Biochemist: This site on a Lactobacillaceae 3-hydroxyacyl-CoA dehydrogenase family protein mixes greasy side chains with charges of both signs. How does an antibody Fv cover the former while accommodating the latter?

The target is: MLNTMLTPFLEDAAYLWGNDIVDAPTVDRTWMIGTGAPEGPFGIIDKVGLRTFYSIEQQRVADKPAYQPMLTKIKQMIDQQLLGIETGHGFYTYPDPAYLKPNFLS

The starting Fv is: VH: QVQLVESGGGLVKPGGSLRLSCAASGFTISKSLMTWIRQAPGQGLEWVSYIFGGSGKAYYADSVKGRFTISRDNAKNSLFLQMNSLRVEDTAVYYCARVGDNLGFDVWGQGTTVTVSS VL: DIQMTQSPSSLSASVGDRVTITCRASQSIFFDLNWYQQKPGKAPKLLIYALDLLESGVPSRFSGSGSGTDFTLTISSLQPEDFATYYCQQTFVLSRVTFGQGTRLEIK

Predicted complex (target, then binder):
């Protein structure tokens, strides 16, 4: 099932970003180059919706200190009305996000 | 409990104007991506316009740009489509819909019929 | 624009049959494909979103599959209430959301 396999993948990406290991466009670029996929995990989070992703992750990582930075950063985005595609802004700006532009992978 | 109800359809001559309304209940329209879709008699579905939650920035299909305006009234929790310079090919049932998580159009109104003829 | 082409345009089948409807995108759309059911005189109803996820309340006899450009809606055992027109839709390019032309399913 696509959702069952995606949640751990999105969570791993958000962990890296939340702890300032790698920025979101760099994670997405690396994934897209390595796999040939037309978008990466942060593009997918914008499609799922930041509120929905936040709710899922609160339950999954409630007692895991290493994941709290990503929850804090996601909550800050939600408070700024950066909800993903539904508001036209999340990790990217819609309808023409950076990851669909030809120079994103260079 | 989530519901959309369209109104404002009718018969209008070419070149005329008409304003469609869509009342939302059970959710907050100002935070949602909202859209209009039309279906000409015996034809398939055609996307017309959408408006982003929050900012309210709007986008249009090429066939209606410059003639149609999507808008919302947050206090009335309602979506609108102002249609100007109507043409015979604009004849259709017009649906409003919500774009939900993962971009499914998960709530639709019943539709309102617009007929453009002389 | 991404063109969405459905096959067949119409078909007839008997109750209990396995039915497949295909949808082809003119370019890769990843998993950003939805399926809708529309009965005569009614608004479309979301069946499947994000390629293969069933909308709440949709019977498990409906399933979606595919990859890249080629997608399939399957009804594993056709029921009388499945008489309808079915539409695919891409949401990968949001500046130009497009639907397939529809497939009319008639029950014998």
């Amino acid at each position: 099932m696509l959702n069952t396999m995606l949640t751990p993948f999105l969570e791993d990406a958000a962990y890296l970003w939340g702890n300032d290991i790698v920025d979101a466009p760099t994670v997405d670029r690396t994934w897209m180059i390595g796999t040939g996929a037309p978008e990466g995990p942060f593009g997918i989070i914008d499609k799922v919706g930041l509120r929905t992703f936040y709710s899922i992750e609160q339950q999954r990582v409630a007692d895991k200190p290493a994941y709290q930075p990503m929850l804090t950063k996601i909550k800050q985005m939600i408070d700024q009305q950066l909800l993903g595609i539904e508001t036209g802004h999340g990790f990217y700006t819609y309808p023409d996000p950076a990851y669909l532009k030809p120079n994103f992978l260079s | 409990q989530v519901q959309l109800v369209e109104s404002g359809g009718g018969l209008v001559k070419p070149g005329g104007s008409l304003r469609l309304s869509c009342a939302a209940s059970g959710f907050t329209i100002s935070k949602s991506l909202m859209t209009w879709i039309r279906q000409a008699p015996g034809q398939g579905l055609e996307w017309v316009s959408y408006i982003f939650g929050g900012s309210g920035k709007a986008y249009y299909a090429d066939s209606v740009k410059g003639r149609f305006t999507i808008s919302r009234d947050n206090a009335k929790n309602s979506l609108f489509l102002q249609m100007n310079s109507l043409r015979v090919e604009d004849t259709a049932v017009y649906y409003c819909a919500r774009v939900g998580d993962n971009l499914g159009f998960d709530v639709w109104g019943q539709g309102t019929t617009v007929t453009v003829s002389s | 624009d991404i063109q969405m082409t459905q096959s067949p345009s119409s078909l007839s089948a008997s109750v209990g049959d396995r039915v497949t409807i295909t949808c082809r995108a003119s370019q890769s759309i990843f998993f950003d494909l939805n399926w809708y059911q529309q009965k005569p005189g009614k608004a479309p109803k979301l069946l499947i979103y994000a390629l293969d996820l069933l909308e709440s309340g949709v019977p498990s006899r409906f399933s979606g599959s595919g990859s890249g450009t080629d997608f399939t809606l399957t009804i594993s055992s056709l029921q009388p209430e499945d008489f309808a027109t079915y539409y695919c839709q891409q949401t990968f390019v949001l500046s130009r959301v497009t639907f397939g032309q529809g497939t009319r399913l008639e029950i014998k």

Structural biologist: Every structure and outcome here is a prediction, with no binding measurements behind it. Numbering runs sequentially along each chain. Initially, the light chain meets the target around P38, E39, I44 and K47, while the heavy chain reaches V48, T52, I85, E86 and P95.

Biochemist: What does light F30N do?

Structural biologist: Computed binding goes down. In CDR-L1, phenylalanine lies against target A37, P38 and E39. Asparagine keeps P38 and hydrogen-bonds to E39, which apparently cannot make up for the ring's broader coverage.

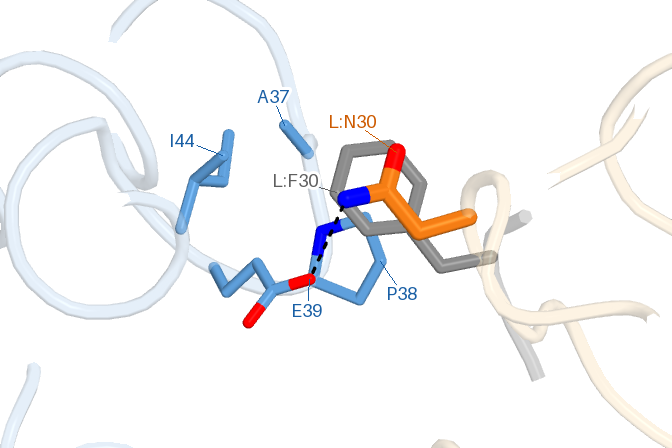
Light F30N beside target A37, P38, E39 and I44, with the old side chain gray, the new orange and target residues blue. Throughout, dashed lines are the polar contacts of just the one model drawn; the text counts only contacts that most of the models share.

Biochemist: And light D32Y, in the same loop?

Structural biologist: A large predicted loss. The aspartate forms a salt bridge with target K47, despite sitting near the acidic E39. Tyrosine removes the charge and adds bulk, and the mutant cannot be placed reliably.

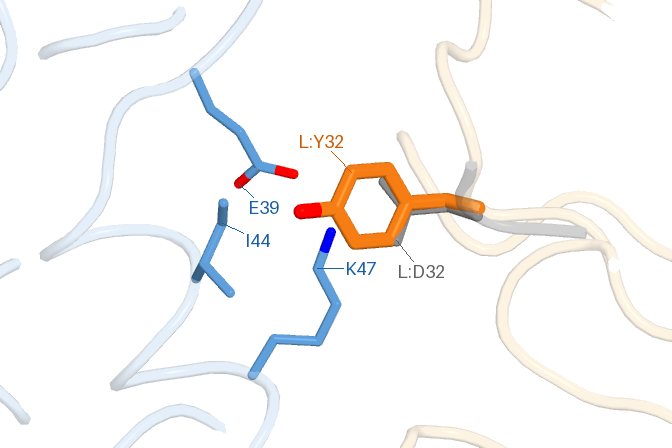
Light D32Y laid onto the earlier pose, near target E39, I44 and K47.

Biochemist: What about light D32S?

Structural biologist: It scores far below the parent sequence, again without a dependable pose. Since small and large replacements both suffer, the missing salt bridge is the likely cause.

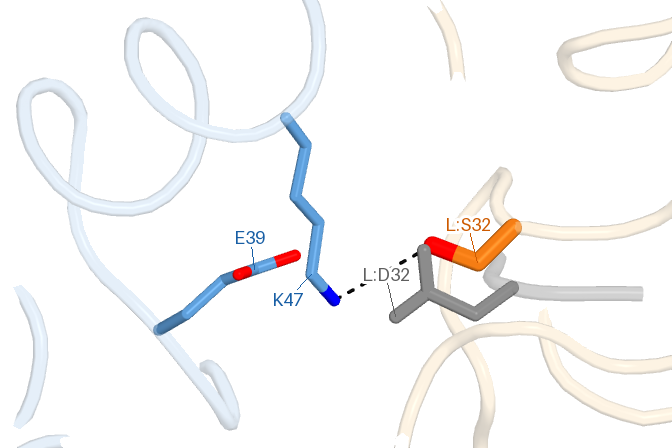
Light D32S with target E39 and K47.

Biochemist: How does heavy L33F + light S95L fare?

Structural biologist: Computed binding falls sharply. Heavy L33 in CDR-H1 rests on target E86, and light S95 in CDR-L3 on target P95. Larger residues may crowd these spots, but the mutant's placement is uncertain, and neither replacement can be blamed alone.

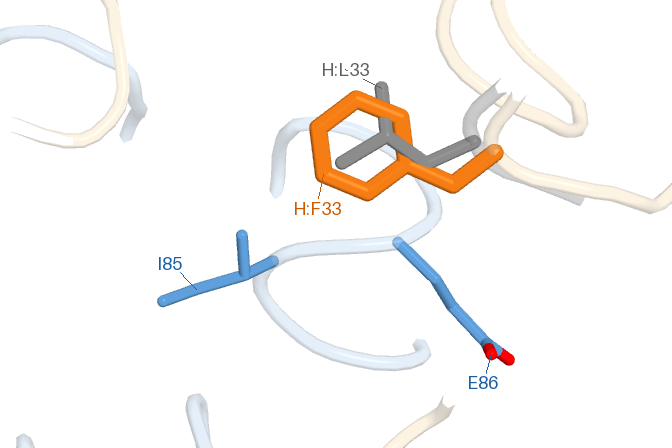
Heavy L33F laid onto the earlier pose, near target I85 and E86.

Biochemist: And light F92W?

Structural biologist: A predicted gain, so this becomes the parent sequence. The CDR-L3 ring keeps target P38 and L100 and adds E39. The larger indole plausibly covers that patch better, although light F30 loses target A37.

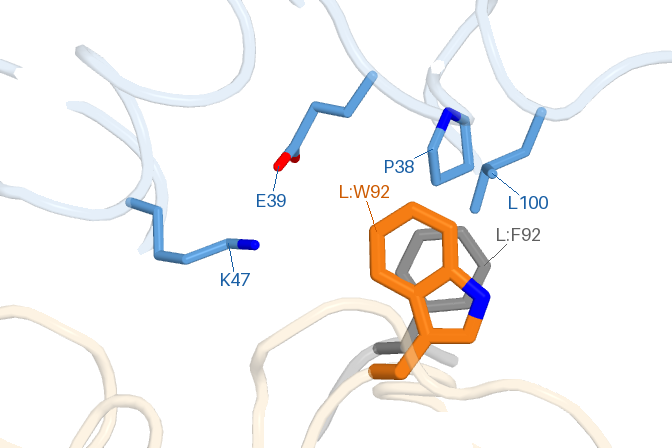
Light F92W among target P38, E39, K47 and L100.

Biochemist: What happens with heavy D101S + D106A, in CDR-H3?

Structural biologist: Computed binding goes up, and both are kept. Heavy S101 retains the hydrogen bond to target T52 and adds one to the V48 backbone. Heavy 106 has no lasting contact before or after. Elsewhere, heavy K57 gains a salt bridge with target D96, while heavy F52 loses some packing. New bonds or reduced negative charge may help, but the replacements' contributions cannot be separated.

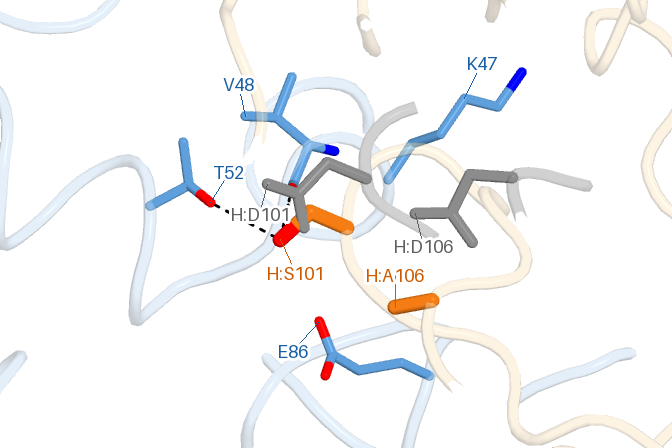
Heavy D101S + D106A with target K47, V48, T52 and E86.

Biochemist: And heavy G53A + N102L?

Structural biologist: It scores about level with the parent sequence, which stays. In CDR-H2, glycine only grazes target T87 and G88, whereas alanine presses on T87 and makes a backbone hydrogen bond with E86. In CDR-H3, leucine keeps asparagine's backbone bond to target K47, drops that to V48, and lies against L2, K47 and V48. The pose shifts, apparently trading contacts evenly.

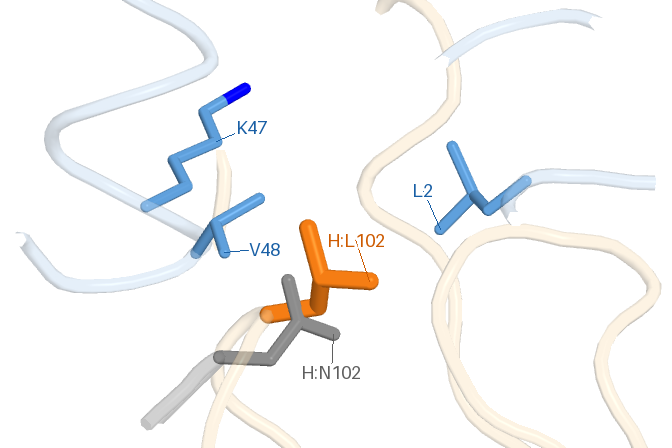
Heavy N102L near target L2, K47 and V48.

Biochemist: What about light L94V?

Structural biologist: Computed binding hardly moves, and leucine stays. It touches target I85 and P95 from CDR-L3, while valine reaches only I85, suggesting that this P95 contact contributes little.

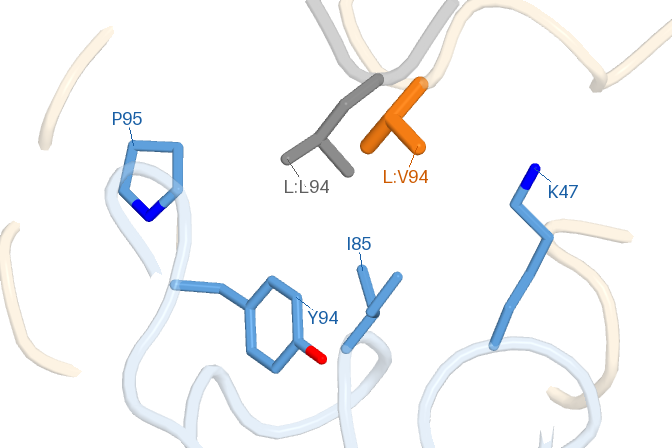
Light L94V with target K47, I85, Y94 and P95.

Biochemist: And heavy F52L?

Structural biologist: The predicted loss is large. This CDR-H2 ring sits against target Y94 and P95, and leucine yields no trustworthy pose. A flat aromatic face probably suits those two rings better than a branched chain.

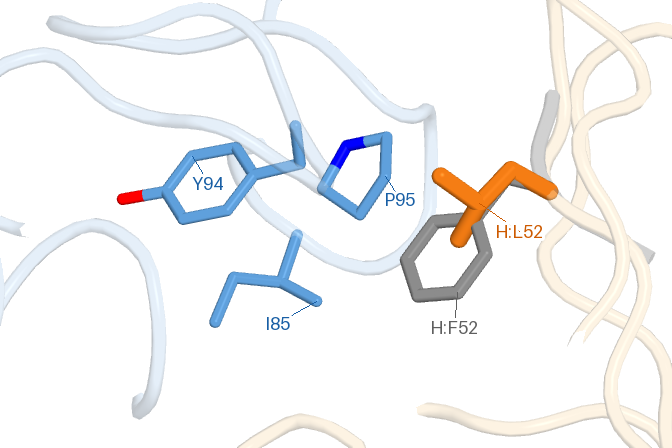
Heavy F52L beside target I85, Y94 and P95.

Biochemist: How does light W92Y compare?

Structural biologist: It scores roughly the same, so tryptophan remains. Tyrosine keeps a backbone hydrogen bond to target K47 but gives up P38. The contacts don't explain why it matches tryptophan when phenylalanine does not.

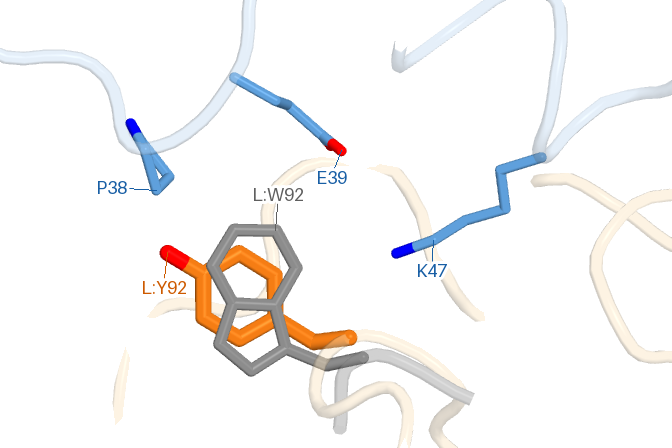
Light W92Y near target P38, E39 and K47.

Biochemist: What does heavy G53L do?

Structural biologist: Computed binding drops steeply. Leucine leans on target T87 and G88, which glycine merely brushes, and light D52 loses a hydrogen bond to the target's M1 backbone. Bulk here may strain the fit despite adding contact.

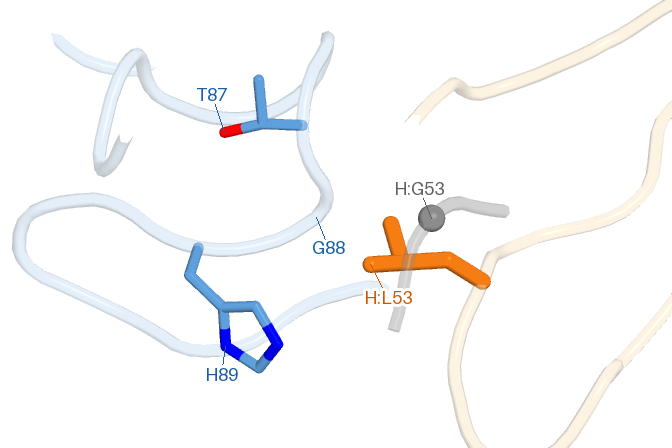
Heavy G53L beside target T87, G88 and H89.

Biochemist: And light F31S?

Structural biologist: That mutant scores far below the parent sequence. The CDR-L1 phenylalanine nestles among target L2, L6, I44 and V48, while serine scarcely reaches L2, N3 and L6. A small polar group presumably leaves this hydrophobic patch uncovered.

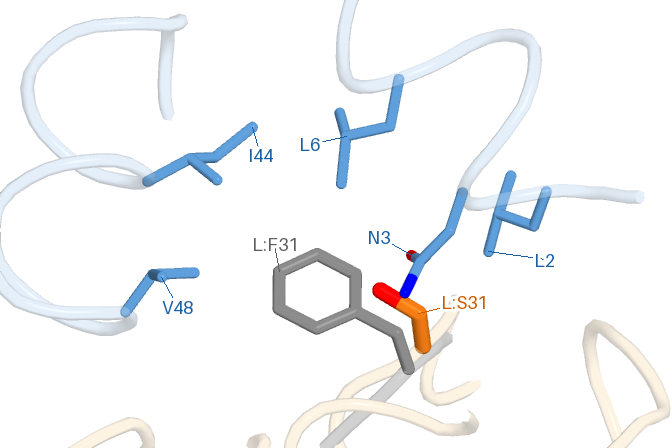
Light F31S among target L2, N3, L6, I44 and V48.

Biochemist: What about heavy N102L alone?

Structural biologist: A predicted gain, and it is carried forward. Asparagine offers backbone bonds to target K47 and V48; leucine keeps the first and packs against both residues, probably suiting valine and lysine's hydrocarbon stem. The pose shifts, returning heavy F52 to target I85, T87 and G88, while heavy K57 loses its salt bridge and heavy S101 its bond to target T52. By comparison, heavy G53A seems to cancel this gain in the earlier pair.

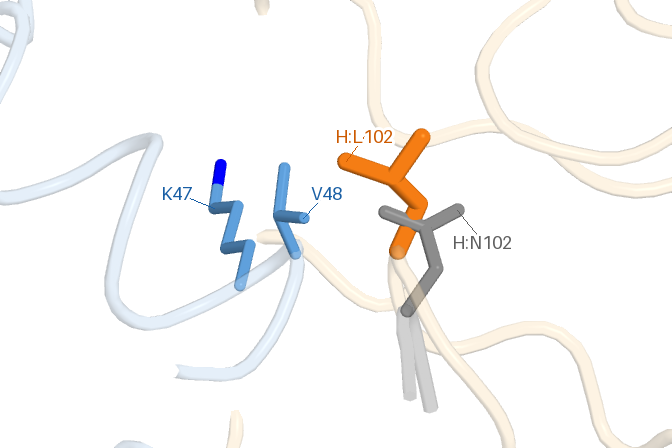
Heavy N102L with target K47 and V48.

Biochemist: And light A50G?

Structural biologist: Computed binding goes far down. Neither residue makes persistent target contact from CDR-L2, though light F30 and W92 both lose target E39. Glycine might loosen the loop, but the contacts give no direct explanation.

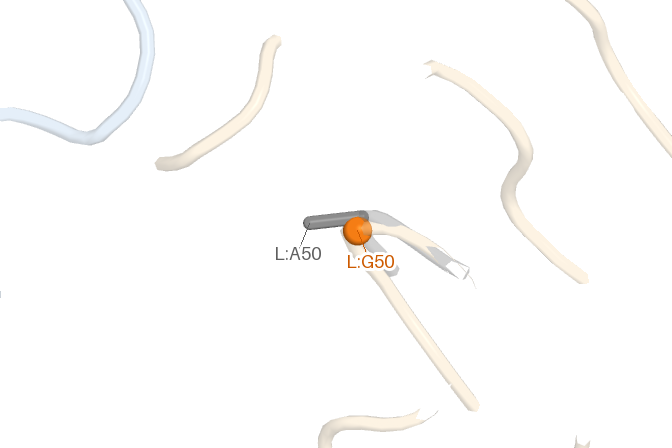
Light A50G, with the old binder laid onto the new pose and no target residue close enough to draw.

Biochemist: How about heavy S101T + light D52R?

Structural biologist: Essentially no predicted change, and neither is kept. Threonine preserves serine's hydrogen bond to the target's V48 backbone, consistent with their shared hydroxyl. Light 52 has no stable contact with either side chain.

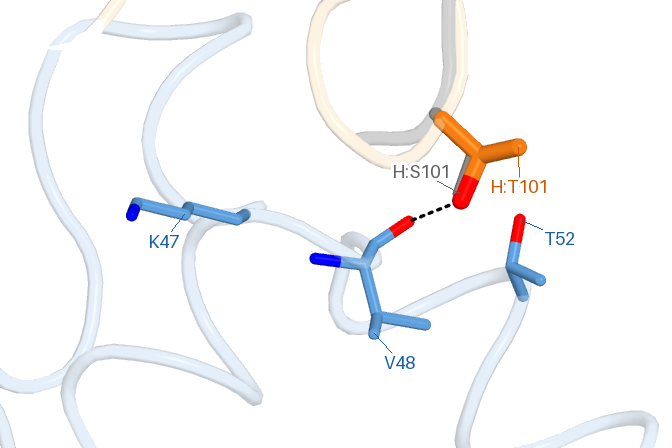
Heavy S101T near target K47, V48 and T52.

Biochemist: And heavy L103Y?

Structural biologist: It scores below the parent sequence. Both residues contact target K47 and I85 from CDR-H3, but light W92 loses target E39 and light L94 loses I85. The larger ring may displace its neighbours.

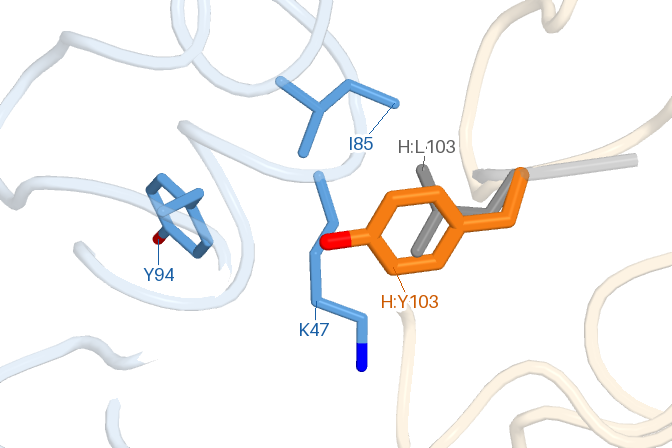
Heavy L103Y beside target K47, I85 and Y94.

Biochemist: Which design comes out best overall?

Structural biologist: The one with heavy D101S + N102L + D106A and light F92W. It scores far above the start, with a confidently predicted interface.

Its sequence is: VH: QVQLVESGGGLVKPGGSLRLSCAASGFTISKSLMTWIRQAPGQGLEWVSYIFGGSGKAYYADSVKGRFTISRDNAKNSLFLQMNSLRVEDTAVYYCARVGSLLGFAVWGQGTTVTVSS VL: DIQMTQSPSSLSASVGDRVTITCRASQSIFFDLNWYQQKPGKAPKLLIYALDLLESGVPSRFSGSGSGTDFTLTISSLQPEDFATYYCQQTWVLSRVTFGQGTRLEIK

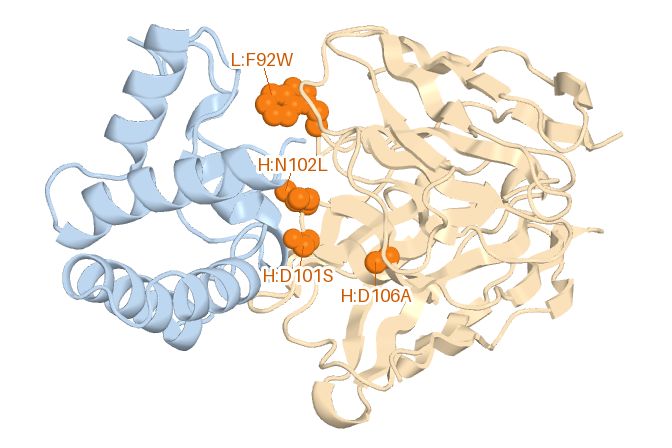
The final complex, with the target pale blue, the binder pale orange and side chains differing from the start as orange spheres.

Biochemist: So what does this target want from a binder?

Structural biologist: The predictions favor aromatic and aliphatic packing around a salt bridge from light D32 to target K47. They prefer phenylalanine at light 30 over target P38, at light 31 against I44, and at heavy 52 against Y94 and P95, with tryptophan or tyrosine at light 92. Leucines at heavy 102 and 103 cover target K47, V48 and I85, while light 94 accepts leucine or valine. A small hydroxyl residue at heavy 101 appears suitable, though that evidence comes only from paired replacements.

They also favor keeping glycine at heavy 53 and alanine at light 50. The things to avoid are removing the charge at light 32, exchanging the contact rings for smaller side chains, adding bulk at heavy 53 or 103, and enlarging heavy 33 and light 95 together.